Engineer: An arginine on our target, butyryl-CoA dehydrogenase, offers a positive charge beside a largely hydrophobic stretch of helices. The binder is an 86-residue miniprotein.

Target: MAALAVGLCQAVLELSTEYSKTRIAFGKPIGVNQGVSFQVADLAMMTEASRQLTYKAAWIKDEMHAGRKTAAEVNQAAAIAKLYTSEAAMAAGRIGTQIYGGNGFMEEYPLARFYRDAKVLEIAEGTSEVQRMVIARNLGLPTA

Starting binder: MSLTKQVLEILLAAFAGSPAVFEAAKAEALRLIENDPEGHDEAELALARGFVQGFSEAYYLQEKYDPDPASTERTRATLRRFIDLL

The two are predicted to dock like this:
């Protein structure tokens, strides 16, 4: 599931980047506006972090099968990857909507699809609260 | 059925298959996106491409790092649930 969330982040990043370069407002591409370009930078950062955490969790699981990592280390890495990628996909949906909707031309654009698909990923994967509980338990904190 | 759901159904049917079977399904999904006979908008096309890439990564991570058949079937069941909710 985490890899699907990375795919969603990548799609929003690609659309938002191209839109920012080509959409003209006040005589300039909207990407010259730091409010837009910083949001695109945040998307790029979250997409890359999501990819790396997903691959790390898969690698740690392989290391456990080889006897070099514990099941607890695998559970922690998996929970971190699931939590981060789920929240990154939700943030990407919001940012994509803001970039497109904030131009006045995109009020009819069905950007709710980005947010809806991110929410479906969270539901299918388990909630962010469950992942936080797993992480806290692995750190030795009492959880509910 | 949305284009995203259509292409993911093609990939899910191949998820437990060999890499050759999966790559054939991936090529079919990508052709459907490229040809786009129904004329979907750019957001739908981008979502479909992104999810095909993410699904492909899930397949190869599963094959490389957790190829156990029971684990593969658990992952497939989770992917089925996601696709059904789309």
């Amino acid at each position: 599931m985490a890899a699907l969330a990375v795919g969603l982040c990548q799609a929003v990043l690609e659309l938002s980047t191209e839109y920012s370069k080509t959409r003209i407002a006040f005589g300039k591409p909207i990407g010259v506006n730091q409010g837009v370009s910083f949001q695109v930078a945040d998307l790029a950062m979250m997409t890359e972090a999501s990819r790396q955490l997903t691959y790390k969790a898969a690698w740690i699981k392989d290391e456990m099968h080889a006897g070099r990592k514990t099941a607890a280390e695998v559970n922690q890495a998996a929970a971190i990857a699931k939590l981060y990628t789920s929240e990154a996909a939700m943030a990407a949906g919001r940012i994509g909507t803001q970039i497109y909707g904030g131009n006045g031309f995109m009020e009819e654009y069905p950007l709710a699809r980005f947010y809806r698909d991110a929410k479906v990923l969270e539901i299918a994967e388990g909630t962010s609260e469950v992942q936080r509980m797993v992480i806290a338990r692995n750190l030795g904190l009492p959880t509910a | 059925m949305s284009l995203t759901k259509q292409v993911l159904e093609i990939l899910l049917a191949a998820f437990a298959g060999s890499p050759a079977v999966f790559e054939a399904a991936k090529a079919e999904a990508l052709r459907l996106i490229e040809n786009d006979p129904e004329g979907h908008d750019e957001a739908e096309l981008a979502l479909a491409r992104g999810f095909v890439q993410g699904f492909s990564e899930a397949y190869y991570l599963q094959e490389k790092y957790d190829p156990d058949p029971a684990s593969t079937e658990r992952t497939r069941a989770t992917l089925r649930r996601f696709i059904d909710l789309l």

How do they meet?

Analyst: That arginine, target Arg113, pairs with binder Asp41 and Glu44, while the binder's third and fourth helices cover the hydrophobic surface. Every structure and binding outcome here is a prediction, with no measurement behind it. Each round mutates the parent, the best binder so far.

Engineer: Would methionine in place of Arg81 raise or lower binding?

Analyst: Neither, by prediction. This fourth-helix arginine only grazes target Ala124, and methionine finds no lasting partner, so little seems at stake.

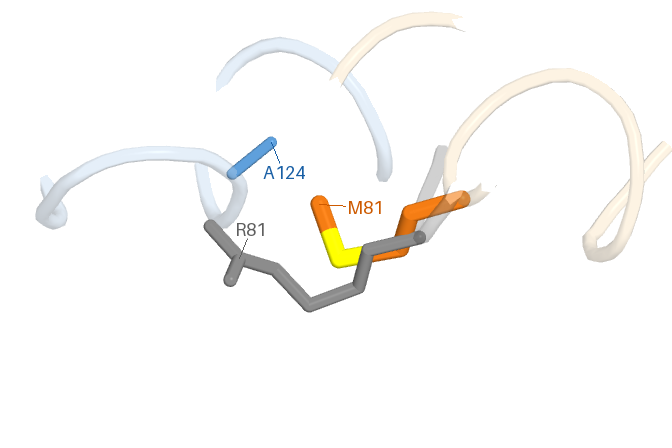
Methionine in place of Arg81 near target Ala124, with the old side chain gray, the new one orange and target residues blue. Dashes in these pictures mark polar contacts in a single prediction; some don't hold up in repeat predictions, and the text doesn't count them.

Engineer: Is binding lower or higher with glycine in place of Ala43?

Analyst: Essentially the same, as modelled. This third-helix position gives up its contact with target Phe114 and just brushes Leu15 and Pro110, suggesting that alanine's methyl group contributes little.

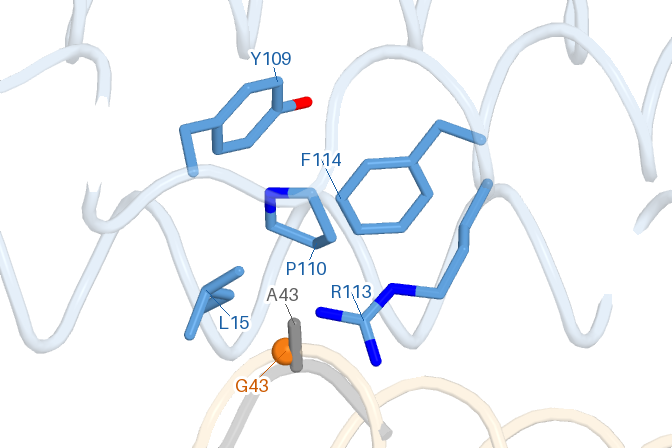
Glycine in place of Ala43, with target Leu15, Pro110 and Phe114.

Engineer: Better, worse or a tie for tryptophans in place of Glu44 and Ala46, plus arginine in place of Glu57?

Analyst: Predicted worse. In the parent's third helix, Glu44 pairs with target Arg113, Ala46 rests against target Leu15, and Glu57 lies near target Arg51. Crowding or charge repulsion could be responsible, but the variant cannot be placed reliably, and no mutation can be blamed alone.

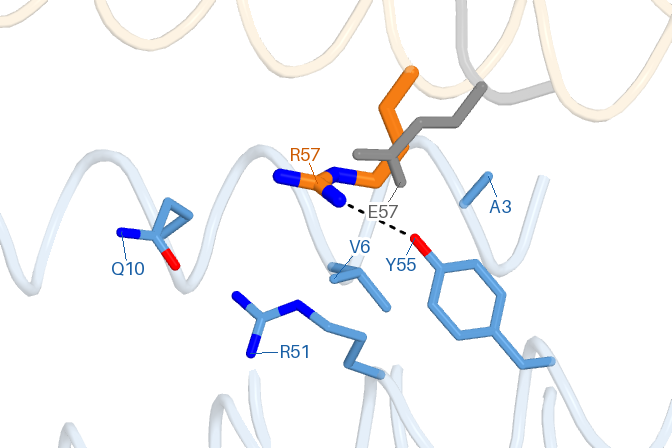
Arginine in place of Glu57, with target Ala3, Val6, Arg51 and Tyr55.

Engineer: What is expected from alanine in place of Leu85?

Analyst: Likely comparable binding. Shortening this fourth-helix side chain nearly removes its contact with target Val120, which appears dispensable.

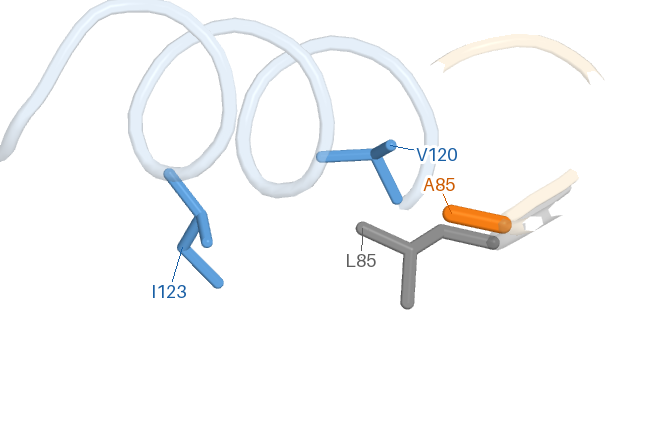
Alanine in place of Leu85, with target Val120 and Ile123.

Engineer: Does methionine in place of Leu86 make the binder stickier?

Analyst: No, it is computed to be about equally sticky. The terminal leucine only skims target Asp117 and Val120, and methionine stays similarly peripheral, near Asp117.

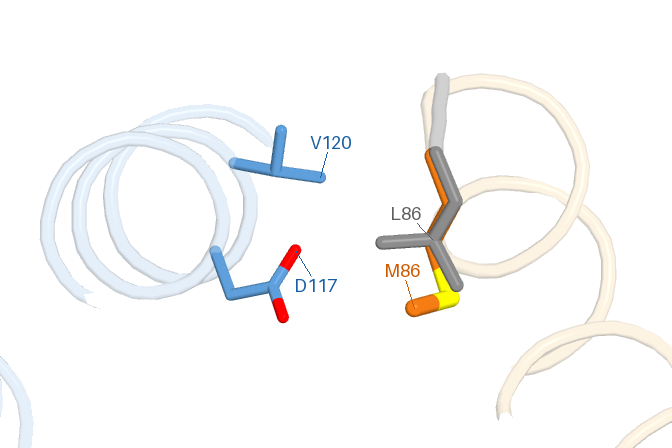
Methionine in place of Leu86, with target Asp117 and Val120.

Engineer: Would glutamine in place of Glu44 raise or lower binding?

Analyst: Neither is expected. Neutral glutamine lies against target Tyr109 instead of forming a salt bridge with Arg113, and binder Asp41 loses its bridge too. Those pairs may gain little over interacting with water.

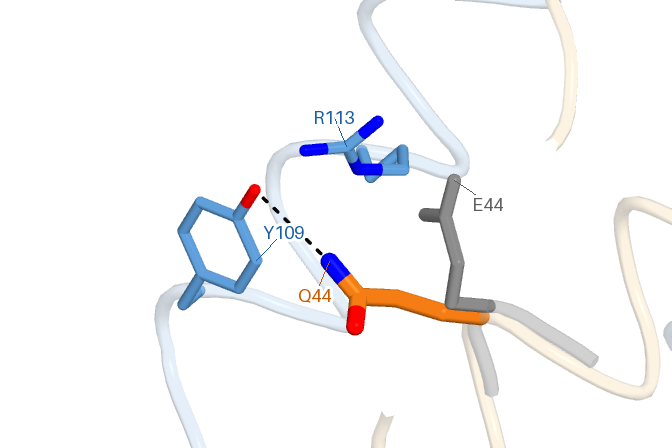
Glutamine in place of Glu44, with target Tyr109 and Arg113.

Engineer: Is binding lower or higher with tyrosine in place of Phe51?

Analyst: Predicted to be much the same. From the third helix, phenylalanine contacts target Leu4, Leu8, Asp117 and Leu121. Tyrosine keeps Leu8 and Asp117 and hydrogen-bonds to the latter, perhaps offsetting the lost hydrophobic contact.

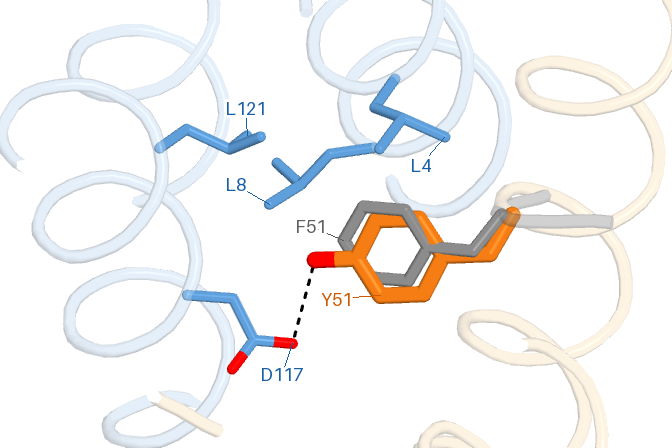
Tyrosine in place of Phe51, with target Leu4, Leu8, Asp117 and Leu121.

Engineer: Better, worse or a tie for methionine in place of Phe82?

Analyst: A computed tie. This fourth-helix ring spans target Met1, Leu4, Val120, Leu121 and Ala124. Methionine loses Val120 and Leu121, but binder Leu86 now meets target Val120 and binder Glu57 hydrogen-bonds to target Tyr55, possibly compensating.

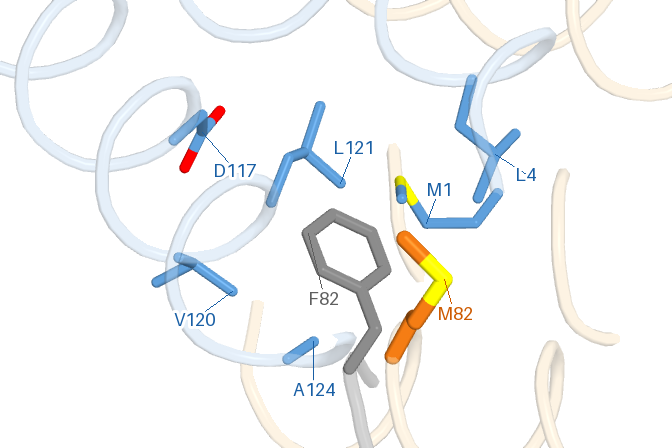
Methionine in place of Phe82, with target Met1, Leu4, Val120, Leu121 and Ala124.

Engineer: What is the outlook for methionine in place of Leu79?

Analyst: Comparable predicted binding. This fourth-helix position trades contact with target Leu4 for a glancing approach to Met1, while binder Glu42 settles against target Leu15. Leucine's exact shape seems unnecessary.

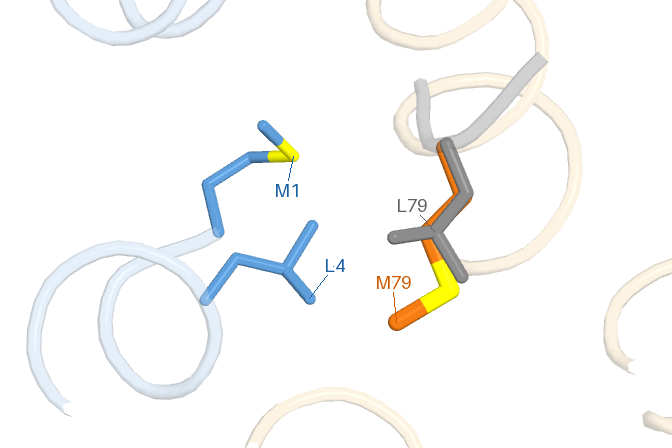
Methionine in place of Leu79, with target Met1 and Leu4.

Engineer: Does aspartate in place of Glu44 make it stickier?

Analyst: No, about equally sticky in the model. The shorter acid still reaches target Arg113 and preserves the salt bridge.

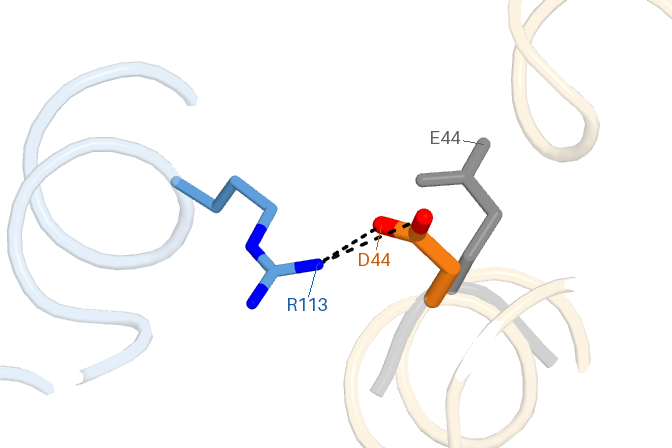
Aspartate in place of Glu44, with target Arg113.

Engineer: Take glutamines in place of Asp41 and Ser71, with tryptophan in place of binder Ala58. Would binding rise or fall?

Analyst: It is expected to hold level. Alanine scarcely reaches target Ala3 from the third helix, whereas tryptophan covers Met1, Ala3 and Leu4. However, binder positions 41 and 44 lose their bridges to target Arg113, and position 71 its faint contact with target Lys61. Binder Phe51 also leaves target Asp117, and binder Asp66 loses its hydrogen bond to target His65. Gains and losses may cancel.

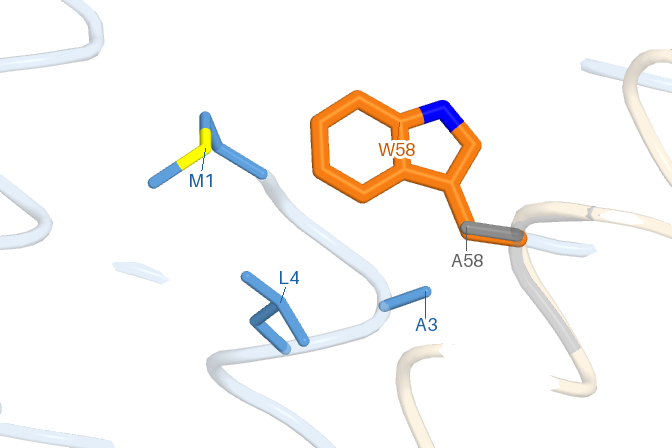
Tryptophan in place of binder Ala58, with target Met1, Ala3 and Leu4.

Engineer: Is binding lower or higher with isoleucine in place of Asp41, aspartate in place of Glu44 and tyrosine in place of Leu85?

Analyst: Essentially the same, by prediction. Isoleucine removes the loop's salt bridge to target Arg113, but binder Asp44 maintains its own, and tyrosine takes over leucine's contact with target Val120.

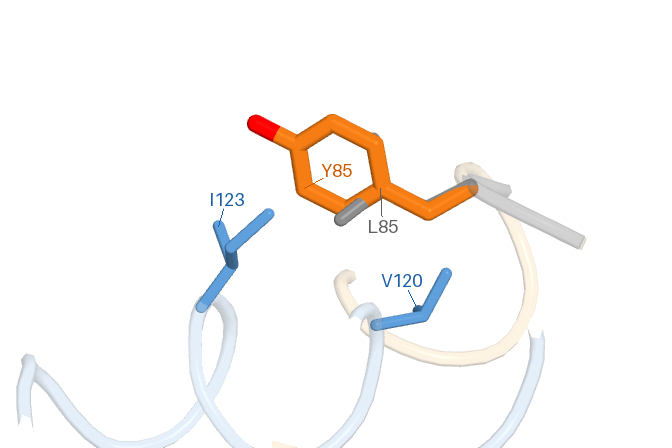
Tyrosine in place of Leu85, with target Val120 and Ile123.

Engineer: Better, worse or a tie for tryptophan in place of Thr78?

Analyst: A predicted tie. This fourth-helix threonine touches target Met1; tryptophan adds Leu4, Ala124 and Glu125, and hydrogen-bonds to the Ala124 backbone. Binder Phe82 loses target Met1, while binder Leu86 gains target Val120. The contacts do not explain why wider coverage brings no benefit.

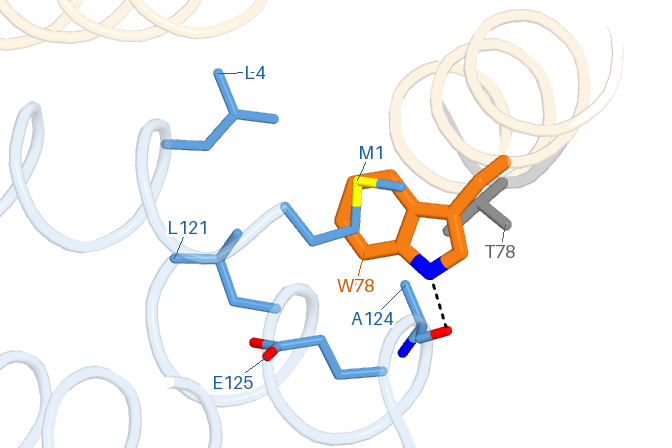
Tryptophan in place of Thr78, with target Met1, Leu4, Ala124 and Glu125.

Engineer: What should we expect from valine in place of Phe51?

Analyst: Binding likely comparable to the parent's. Valine retains target Leu8 but loses Leu4, Asp117 and Leu121. New contacts from binder Leu79 to target Met1 and binder Leu86 to target Asp117 may make up the difference.

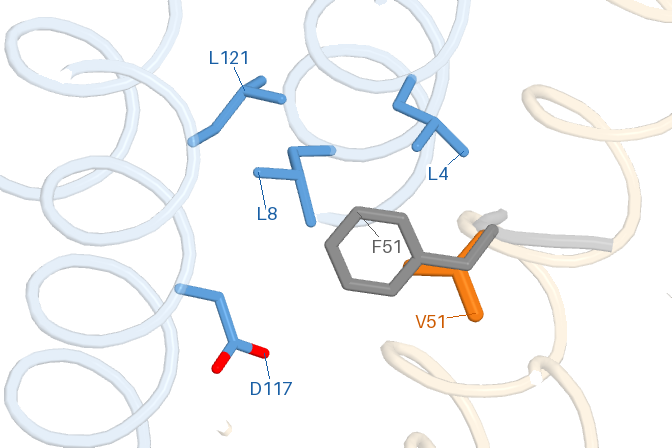
Valine in place of Phe51, with target Leu4, Leu8, Asp117 and Leu121.

Engineer: Is it stickier with arginine in place of Thr4, glutamate in place of Ala43 and lysine in place of Thr78?

Analyst: Yes, predicted stickier, and this becomes the parent. In the first helix, threonine has no stable partner, whereas arginine forms a salt bridge with target Asp117, despite nearby target Arg116. Where alanine simply touches target Phe114, glutamate also meets Leu111, pairs with Arg113 and hydrogen-bonds to the backbone of Ala112, Arg113 and Phe114. These begin a helix, where free amide groups suit a carboxylate. Lysine keeps threonine's contact with target Met1, which binder Leu79 now shares. No single mutation can take the credit.

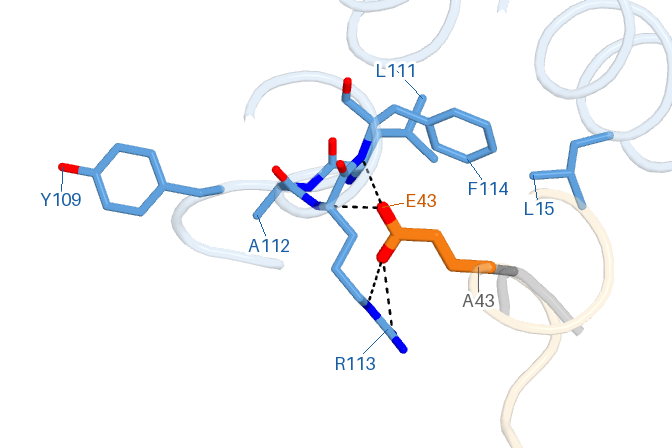
Glutamate in place of Ala43, with target Leu111, Ala112, Arg113 and Phe114.

Engineer: Would glutamine in place of binder Ala58 raise or lower binding?

Analyst: Raise it, the prediction says, so it carries forward. Alanine hardly reaches target Ala3, while glutamine hydrogen-bonds to the backbone of target Met1. Binder Glu57 also gains a hydrogen bond to target Tyr55. The longer polar side chain plausibly helps by satisfying exposed backbone.

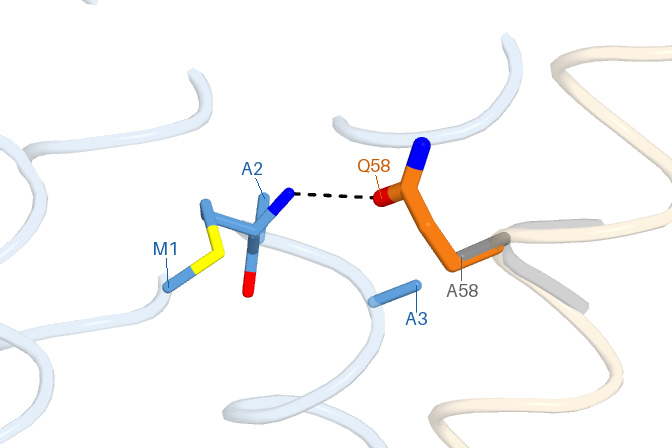
Glutamine in place of binder Ala58, with target Met1, Ala2 and Ala3.

Engineer: Is binding lower or higher with isoleucine in place of Glu44, glutamine in place of Phe51 and glutamate in place of Leu61?

Analyst: Far lower, as computed, so the parent stays. There, Glu44 pairs with target Arg113, Phe51 contacts target Leu8 and Asp117, and third-helix Leu61 sits against target Tyr55 and Ala58. The variant has no trustworthy bound arrangement. Since positions 44 and 51 tolerate other substitutions, burying a charge at 61 is a suspect, but it is never tested alone.

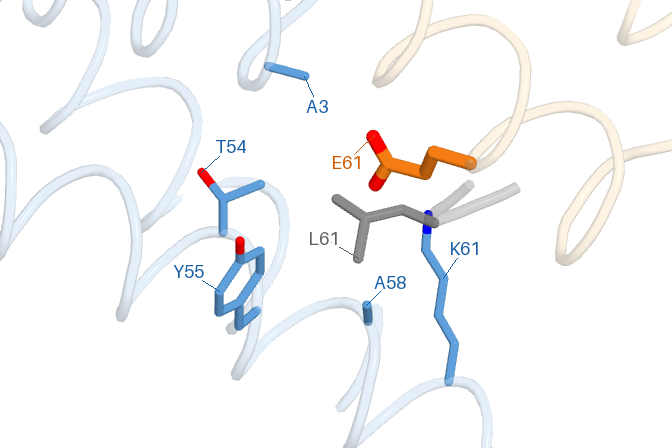
Glutamate in place of Leu61, with target Tyr55, Ala58 and Lys61.

Engineer: Better, worse or a tie for methionine in place of Phe55?

Analyst: Predicted better, and it is kept. Both side chains meet target Leu4 from the third helix, but binder Gln58 now rests against target Ala3, and binder Tyr60 against target Tyr55. Flexible methionine may let the helix seat more snugly.

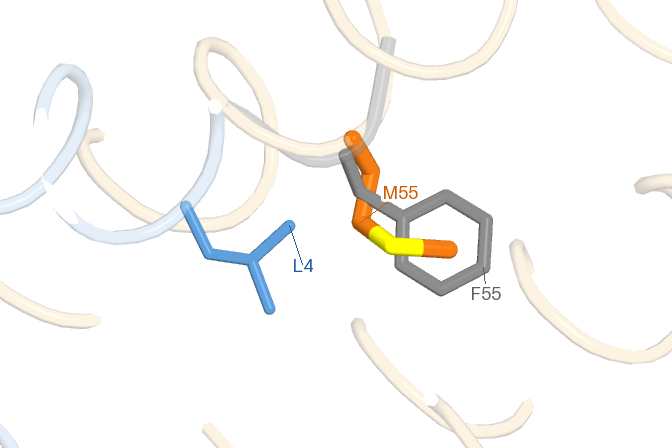
Methionine in place of Phe55, with target Leu4.

Engineer: Which design ranks highest overall?

Analyst: The one carrying Arg4, Glu43, Met55, Gln58 and Lys78, whose predicted binding is far better than the start's, with a confidently modelled interface.

Its sequence: MSLRKQVLEILLAAFAGSPAVFEAAKAEALRLIENDPEGHDEEELALARGFVQGMSEQYYLQEKYDPDPASTERTRAKLRRFIDLL

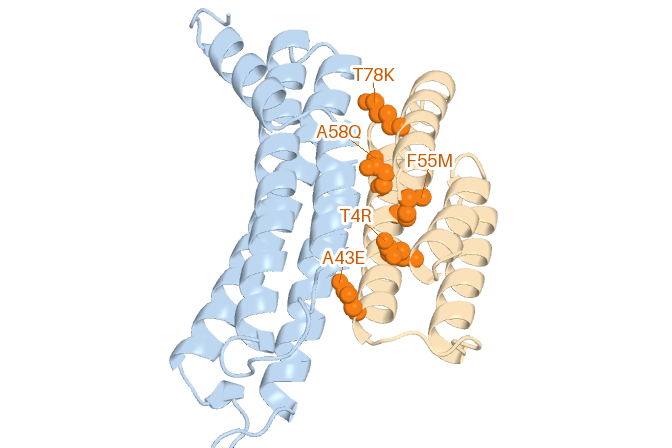
The final complex, with the target pale blue, the binder pale orange and side chains that differ from the start as orange spheres.

Engineer: What does this target want from a binder?

Analyst: The predictions favor glutamate at binder position 43, facing target Arg113 and the surrounding backbone, and arginine at 4, facing target Asp117, although their support comes only jointly with Lys78. Individually, they favor glutamine at 58 for the target's Met1 backbone and flexible, hydrophobic methionine at 55 against target Leu4.

Binder Phe51, Leu61, Tyr65 and Phe82 supply much of the modelled packing, and 51 and 82 each accept a smaller hydrophobic residue. Extra bulk at 58 or 78 shows no predicted advantage in these variants. The combinations to avoid are tryptophans at 44 and 46 with arginine at 57 and, above all, polar or charged replacements at 51 and 61 with isoleucine at 44.